# Redesigning a nanobody, mutant by mutant

The target is the lichenan-specific phosphotransferase enzyme IIA component from Bacillota.

Target sequence: MEEIIMNLIMHSGEARSYSMEAIQAAKENNIEEAKNLIEKADEELGHAHNAQTSLIQAEAGGDKAEFSLLLCHAQDHFMTTMTLKDVAIEIIDIYTRL

Starting nanobody binder, numbered sequentially along the chain: DVQLVESGGGLVQPGGSLRLSCVASGFTFELYMMGWVRQAPGKGLEWVSEISRIDKINYADSVKGRFAISRDNAKNTLYLQMNRLKPEDTAVYYCARGEHIHRRIRYAGQGTQVTVSS

Here is the predicted structure of the unmutated complex.
Amino acid sequence: MEEIIMNLIMHSGEARSYSMEAIQAAKENNIEEAKNLIEKADEELGHAHNAQTSLIQAEAGGDKAEFSLLLCHAQDHFMTTMTLKDVAIEIIDIYTRL
Amino acid sequence: DVQLVESGGGLVQPGGSLRLSCVASGFTFELYMMGWVRQAPGKGLEWVSEISRIDKINYADSVKGRFAISRDNAKNTLYLQMNRLKPEDTAVYYCARGEHIHRRIRYAGQGTQVTVSS
């Protein structure tokens, strides 16, 4: 459980950093670097998703995870970071137009 | 609006080849992961292949070595070269834009039928 929570937080944090760096690269008209950084954000979110999938699979098998504020915080990190990455792509798209 | 239009399907004998195309519009194609999924008669959707915005490629084990995915960002077009086709490759093939949250098809075209039969 604690390892899964730590993985959610850590990989979400890396994905957030990459997403923000990608926006900055786009501001500097470096669209290829922005694309590379978003790809890295996706890879980190993939790792976070695998950690979340482990919890869902355990619950389906009857091993329900106990609620905790740390687990809730980790899920908030994951979900908000996924949204941030989606918004970062839209911002990058804006910079590619004109 | 996001639109994906697949083409290139048809009837082919086992061992034959087909090349599928997917023309995209309504979004900046180069910024997105793109992929192919298929649905055989009476079955659910099966992931086939994907290609990232930086051309990283993955295949399902069932098609590795036989199928080749590619993209042309200048033409907003995704391709799937299918070689050594087998009857079990018979399906409707859909072009899909990747969404990281669900890995589900949120944007897919009408599909193109591939039938592999003697």

All structures and binding outcomes here are computed rather than measured.

## 1. H100P+R106Y

How does H100P+R106Y look for binding?

Prediction: Promising, with better binding than the starting design, our first reference.

Binder R106 has no lasting contact, whereas Y106 hydrogen-bonds to target D86. P100 gives up histidine's faint contacts, and neighbouring E99 gains a salt bridge to target K85, though it also nears the like-charged D42. Either change could be responsible, and both carry forward as the new reference.

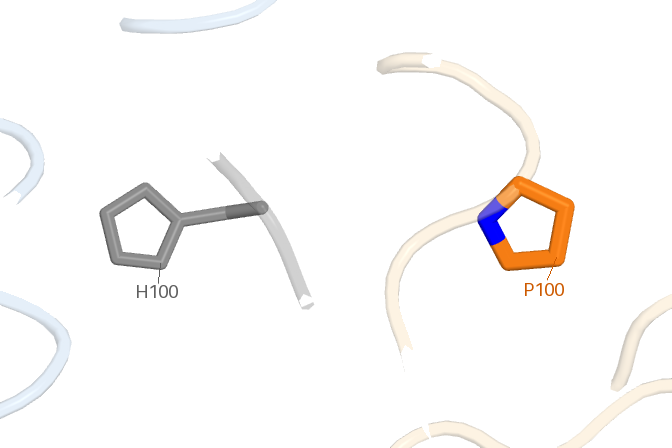
H100P, with the old binder overlaid on the new pose and no target residue near enough to draw; close-ups show old side chains in gray, new ones in orange and target residues in blue. The close-ups each come from a single predicted structure, whose polar contacts are dashed; the text follows the consensus of the predictions, so the two can differ.

## 2. S52H+K56Y+Y106K

Does S52H+K56Y+Y106K improve binding, or is it a liability?

Prediction: It's a serious liability.

In the reference, binder S52 and Y106 hydrogen-bond to target E39 and D86, and K56 forms a salt bridge with target E43. The mutant cannot be placed reliably on the target, perhaps because three polar links are disturbed at once.

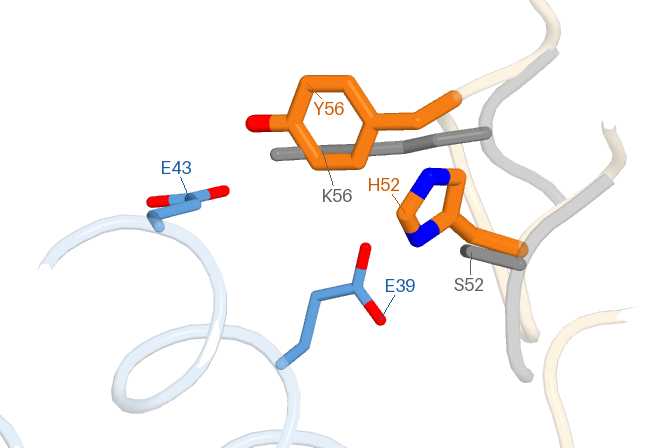
S52H and K56Y overlaid on the reference pose, near target E39 and E43.

## 3. T28S+L31M

What does T28S+L31M do to complex formation?

Prediction: Complex formation is strongly disfavoured.

Binder T28 hydrogen-bonds to target D93, while L31 rests against target K35, I92 and D93. Both changes look conservative, yet no convincing complex emerges, suggesting that exact shape matters at one or both positions.

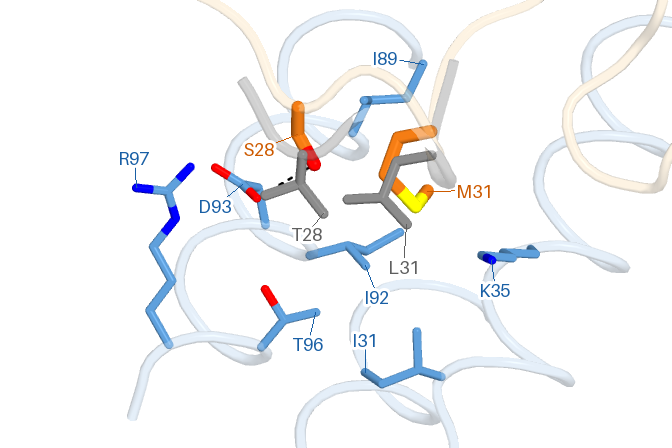
T28S and L31M beside target K35, I92, D93 and T96.

## 4. F27K+R53L+H102Y

How should F27K+R53L+H102Y rank against the reference in binding?

Prediction: Far below the reference.

Binder F27 and H102 only graze the target, but R53 forms salt bridges with target E39 and D42, which leucine cannot make. The mutant's binding position is uncertain, and no single change can be blamed.

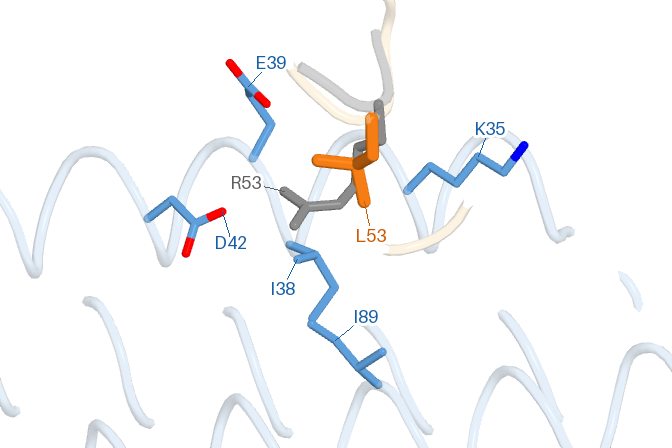
R53L near target K35, I38, E39 and D42.

## 5. T28Y+S52Y

What happens to binding in the T28Y+S52Y mutant?

Prediction: It likely drops sharply.

The small hydroxyl side chains of binder T28 and S52 hydrogen-bond to target D93 and E39. Tyrosine carries its hydroxyl at the end of a bulky ring that may not fit, and the mutant finds no dependable placement.

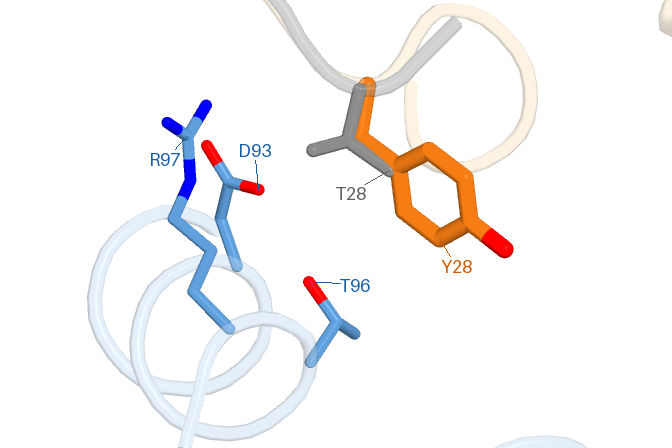
T28Y beside target D93, T96 and R97.

## 6. R53G+E99D

How does R53G+E99D look for binding?

Prediction: Poor; binding deteriorates.

Binder G53 trades arginine's packing and salt bridges for a backbone hydrogen bond to target K35. The shorter D99 escapes the target's nearby acids but loses the salt bridge to K85. New hydrogen bonds from binder T28 and Y32 to target T96 and D93 apparently fail to compensate.

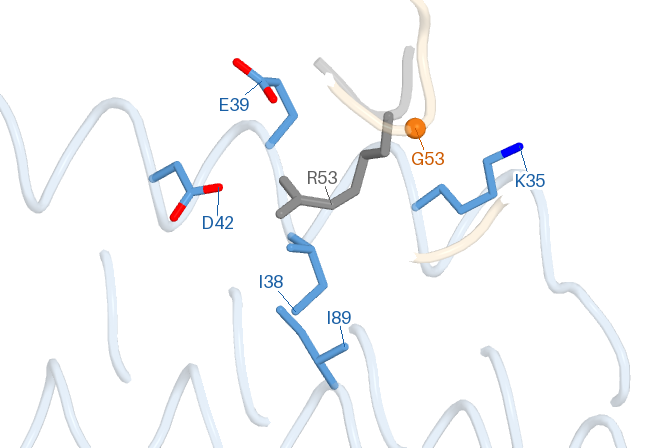
R53G near target K35, I38, E39 and D42.

## 7. H102D+R104L

Does H102D+R104L help binding, or is it a liability?

Prediction: It's a liability.

Binder D102 packs against target H49, which histidine only brushes, while L104 loses arginine's faint contact with target M82 and D86. These small shifts do not explain the decline.

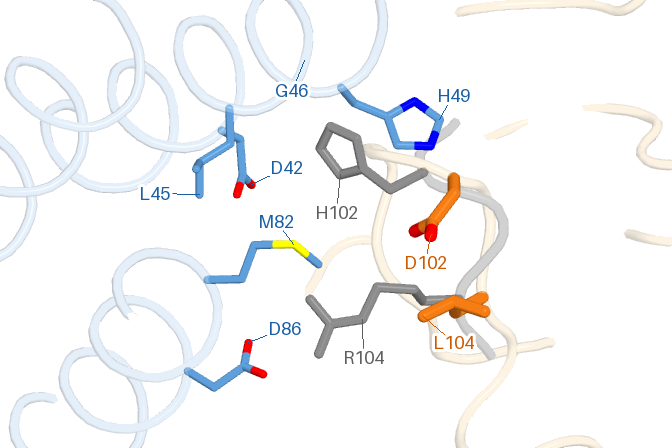
H102D and R104L with target G46, H49, M82 and D86.

## 8. L31H+Y32R+I54Y

How does L31H+Y32R+I54Y affect complex formation?

Prediction: It is heavily disfavoured.

All three original binder residues pack against the target: L31 around I92, Y32 on I89, and I54 along K35, N36 and E39. Y32 also hydrogen-bonds to target E90. Added polarity or bulk may spoil that fit, since no credible bound arrangement appears.

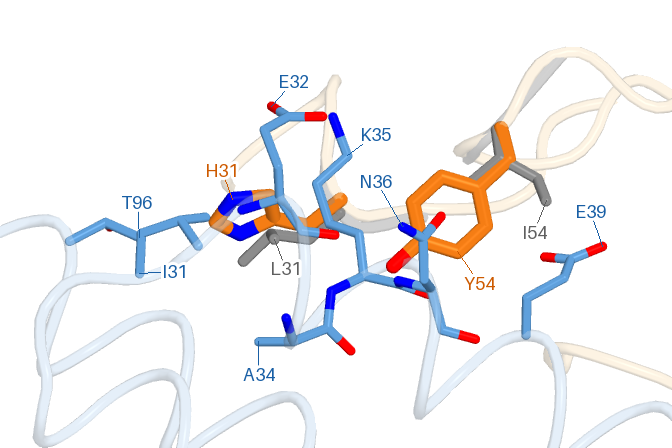
L31H and I54Y overlaid on the reference pose, near target I31, K35, N36 and E39.

## 9. I54R+R104Y

Where does I54R+R104Y rank in binding the target?

Prediction: Far below the reference.

Binder R104 only skims target M82 and D86, while I54 lies against target K35, N36 and E39. An arginine at 54 might be repelled by that lysine, but the modelled complex is too uncertain to tell.

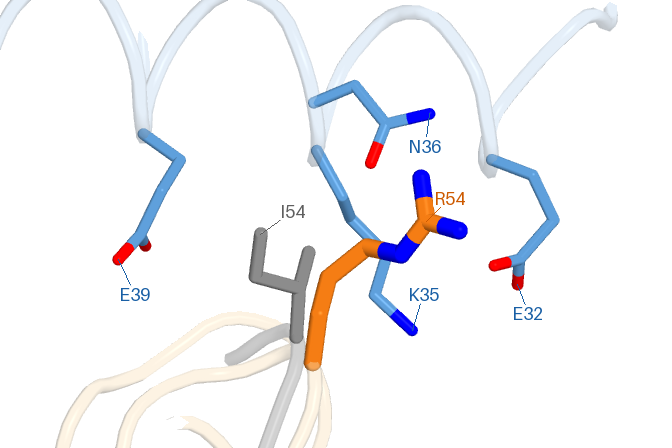
I54R overlaid on the reference pose, with target E32, K35, N36 and E39.

## 10. F29L+I101V

What happens to binding with F29L+I101V?

Prediction: It likely goes up.

Binder I101 makes no consistent contact in the reference, but V101 nestles against target D42, L45, H49 and M82. The smaller side chain plausibly fits this partly hydrophobic patch better. Its neighbours P100 and H102 also gain packing, although S52 loses its hydrogen bond to target E39.

Binder position 29 has no steady contact either way, but could act indirectly. Both changes join the reference.

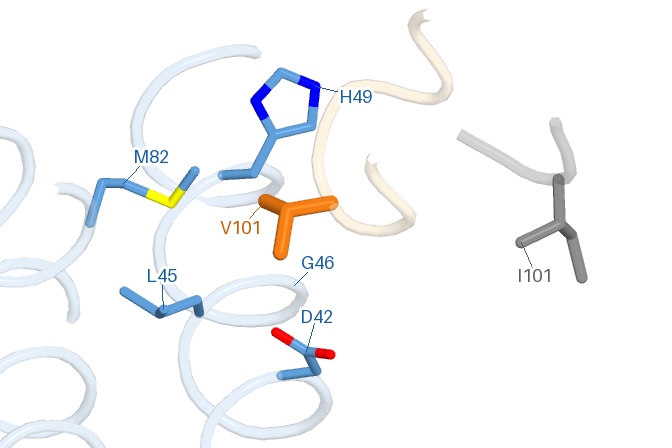
I101V, with the old binder overlaid on the new pose, among target D42, L45, H49 and M82.

## 11. L31V+Y32M+Y106K

How does L31V+Y32M+Y106K look for binding?

Prediction: Poor; binding weakens.

Binder V31 keeps leucine's partners, and K106 replaces a hydrogen bond to target D86 with a salt bridge. M32 still touches target I89 but lacks tyrosine's hydrogen bond to E90, and binder V101 loses its hold on target D42 and M82. Those losses may outweigh the new charge pair.

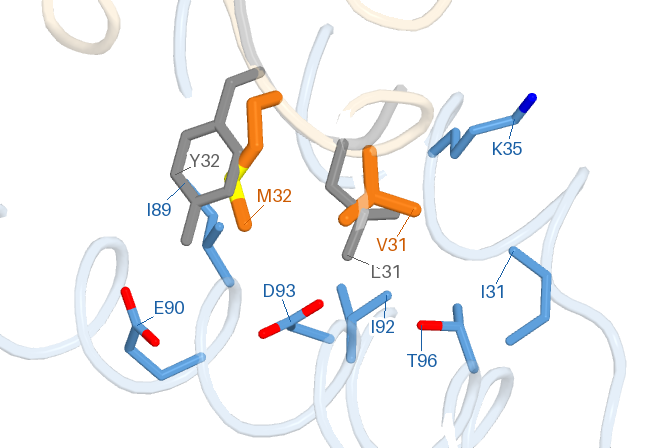
L31V and Y32M beside target K35, I89, E90, I92 and D93.

## 12. S52T+H102T+R104E

Does S52T+H102T+R104E improve binding, or is it a liability?

Prediction: Neither; it's roughly neutral.

Binder position 52 still grazes target E39, and 104 remains without a stable partner. T102 keeps histidine's packing on target H49 but not on F78 or M82, and binder Y106 loses its hydrogen bond to target D86. These contacts seem dispensable here, and the reference stays as it is.

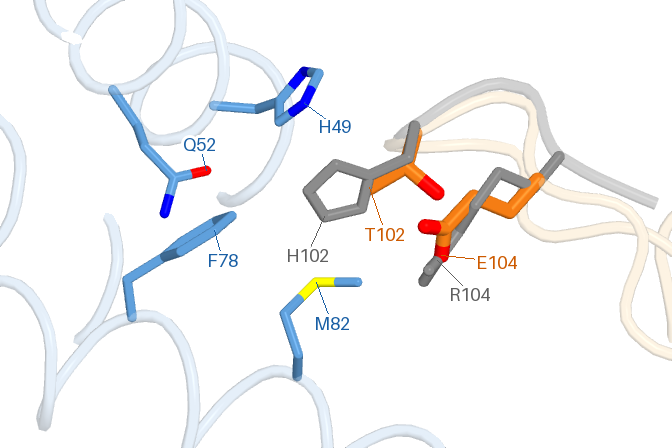
H102T and R104E with target H49, Q52, F78 and M82.

## 13. Y32I+E99M

What does Y32I+E99M do to complex formation?

Prediction: Complex formation is strongly disfavoured.

Binder I32 hardly reaches target I89 and cannot keep the hydrogen bond to E90. M99 removes a like-charge pairing with target D42, but also the salt bridge to K85, and binder P100 and V101 lose packing. Contacts gained at binder 52, 54 and 56 appear to be a poor exchange.

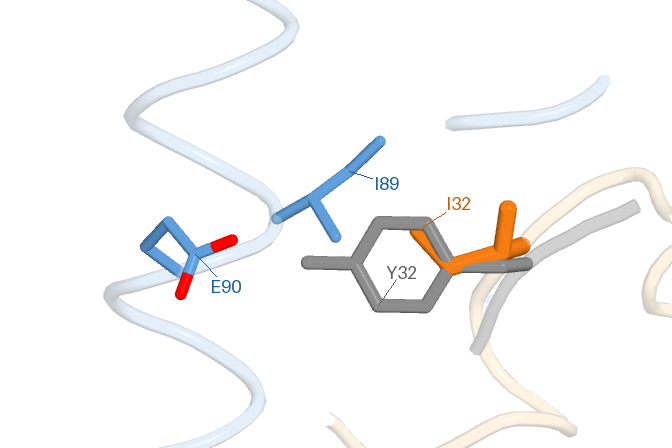
Y32I next to target I89 and E90.

## 14. R53S+I54T+H102T

How should R53S+I54T+H102T rank against the reference in binding?

Prediction: Above the reference.

Binder S53 surrenders arginine's salt bridges but still touches target K35. T54 adds a hydroxyl that hydrogen-bonds to target E39, where isoleucine only packs, and T102 makes lighter contact than histidine. Elsewhere, binder Y32 gains packing on target E90 and a hydrogen bond to D93.

Smaller side chains may let the binder settle more snugly, though their contributions cannot be separated. All three enter the reference.

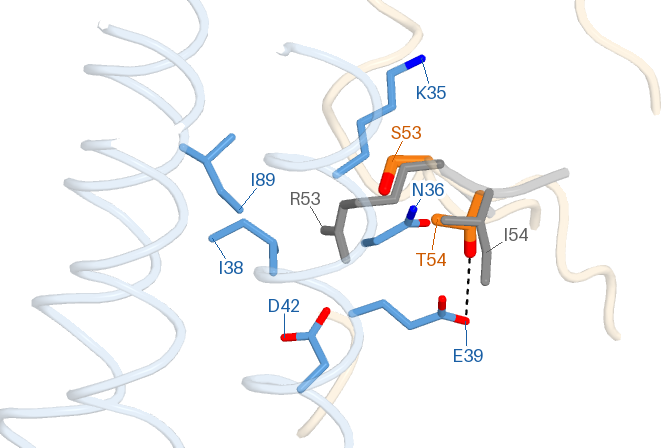
R53S and I54T beside target K35, N36, E39 and D42.

## 15. K56H+P100D

What happens to binding in the K56H+P100D mutant?

Prediction: It likely goes down.

Binder K56 forms salt bridges with target E39 and E43, and H56 holds on to neither. D100 packs against target D42 as proline does, but sets one negative charge beside another. Both changes seem ill-suited to this acidic stretch.

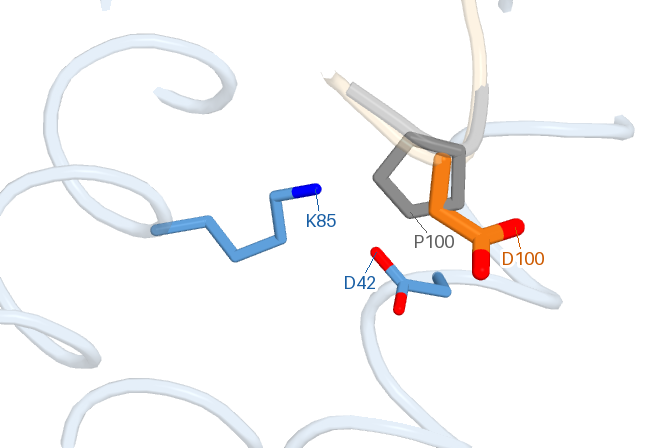
P100D near target D42 and K85.

## 16. L31E+Y32H

How does L31E+Y32H look for binding?

Prediction: Very poor; binding deteriorates sharply.

Binder L31 and Y32 cover target I92 and I89, with the tyrosine hydrogen-bonding to E90 and D93. Glutamate would bring a negative charge near those acids, and histidine may lack tyrosine's reach. The mutant has no trustworthy bound position.

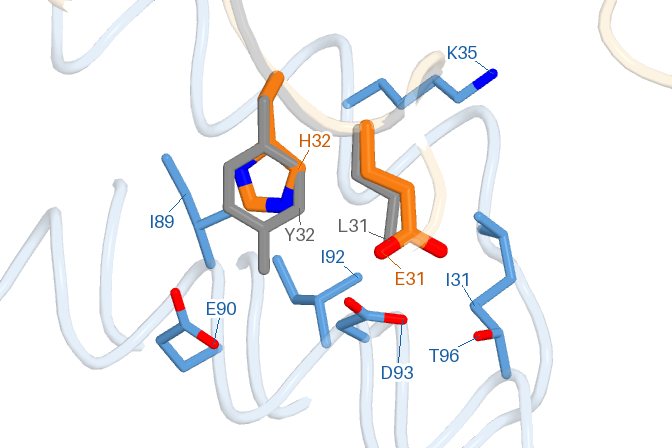
L31E and Y32H overlaid on the reference pose, near target I89, E90, I92 and D93.

## 17. F27N+T54H

Is F27N+T54H a gain for binding, or a liability?

Prediction: It's a major liability.

Binder N27 grazes target D93 and R97 just as phenylalanine does. H54 keeps threonine's contacts and adds a hydrogen bond to target N36, while binder E30 and K56 lose some packing. The contacts do not account for so large a drop.

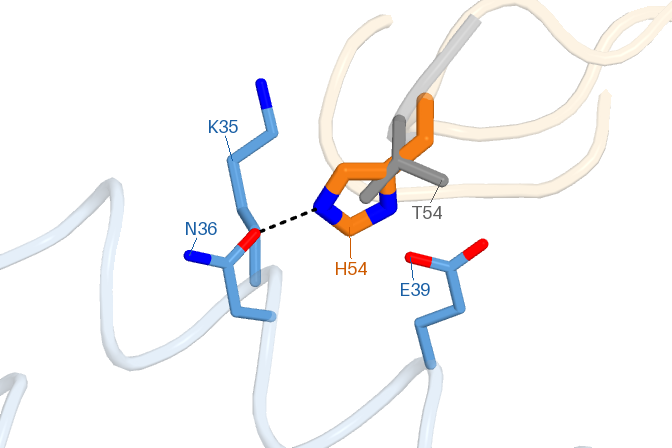
T54H with target K35, N36 and E39.

## 18. S53E+E99F

How does S53E+E99F affect complex formation?

Prediction: It is strongly disfavoured.

Binder S53 sits against target K35, and a glutamate there might be repelled by nearby E39 and D42. Phenylalanine at binder 99 cannot keep the salt bridge to target K85. Either could explain why no well-defined complex emerges.

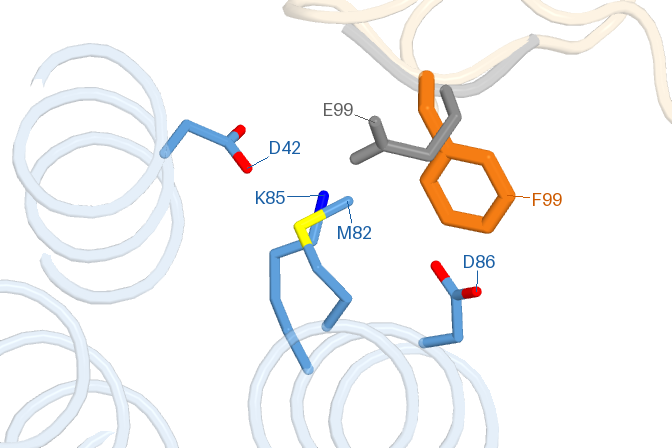
E99F overlaid on the reference pose, among target D42, M82, K85 and D86.

## 19. Y32E+K56V

Where does Y32E+K56V rank in binding the target?

Prediction: Far below the reference.

Binder E32 would face target E90 and D93 with a like charge in place of tyrosine's hydrogen bonds, and V56 cannot form lysine's salt bridges to target E39 and E43. The mutant cannot be positioned with confidence, plausibly because the charges match so poorly.

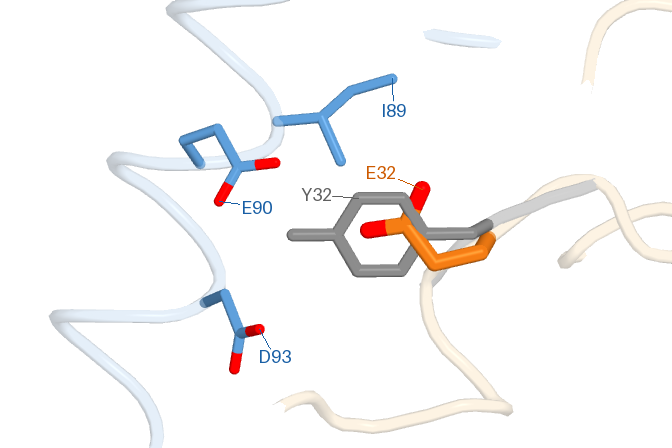
Y32E overlaid on the reference pose, beside target I89, E90 and D93.

## What this target wants from a binder

The best design is mutant 14, which carries F29L+R53S+I54T+H100P+I101V+H102T+R106Y relative to the start. It is predicted to bind far better than the starting nanobody, with a confidently modelled interface.

Final sequence: DVQLVESGGGLVQPGGSLRLSCVASGFTLELYMMGWVRQAPGKGLEWVSEISSTDKINYADSVKGRFAISRDNAKNTLYLQMNRLKPEDTAVYYCARGEPVTRRIYYAGQGTQVTVSS

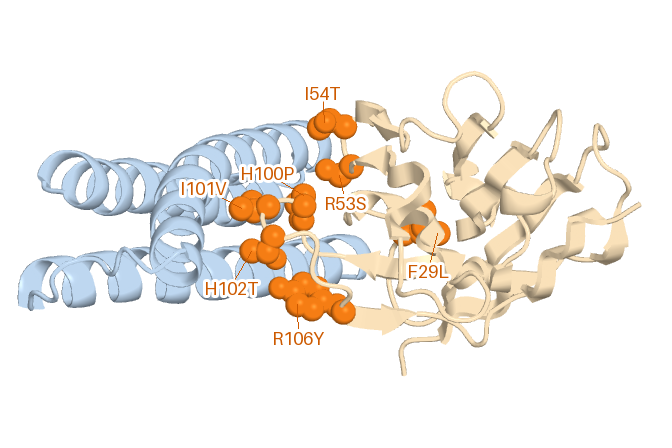
The final complex, with the target in pale blue, the binder in pale orange and side chains that differ from the start as orange spheres.

The site is helical and largely acidic, broken up by lysines and hydrophobic patches. Along target I89 to R97, the predictions favour threonine at binder 28 for hydrogen bonds, leucine at 31 for packing and tyrosine at 32 for both. Every mutant replacing Y32 fares worse, though always alongside other changes. The binder's own R97 adds a salt bridge to target E90.

Around target K35 and E39, the predictions favour small polar residues at binder 53 and 54, with no need for arginine's salt bridges at 53. Well-placed charges complete the match: binder E30 pairs with target K35, binder K56 with target E39 and E43, and binder E99 with target K85.

Compact nonpolar residues suit binder 100 and 101, with proline against target D42 and valine against L45, H49 and M82. Binder Y106 offers a hydrogen bond to target D86, while binder 52, 102 and 104 tolerate some substitutions.

The predictions argue against new acids facing the target's acids, bulky replacements at binder 28, 52 or 54, and giving up the charges at 56 and 99. Since every mutant combines changes, these preferences are inferences from the overall pattern.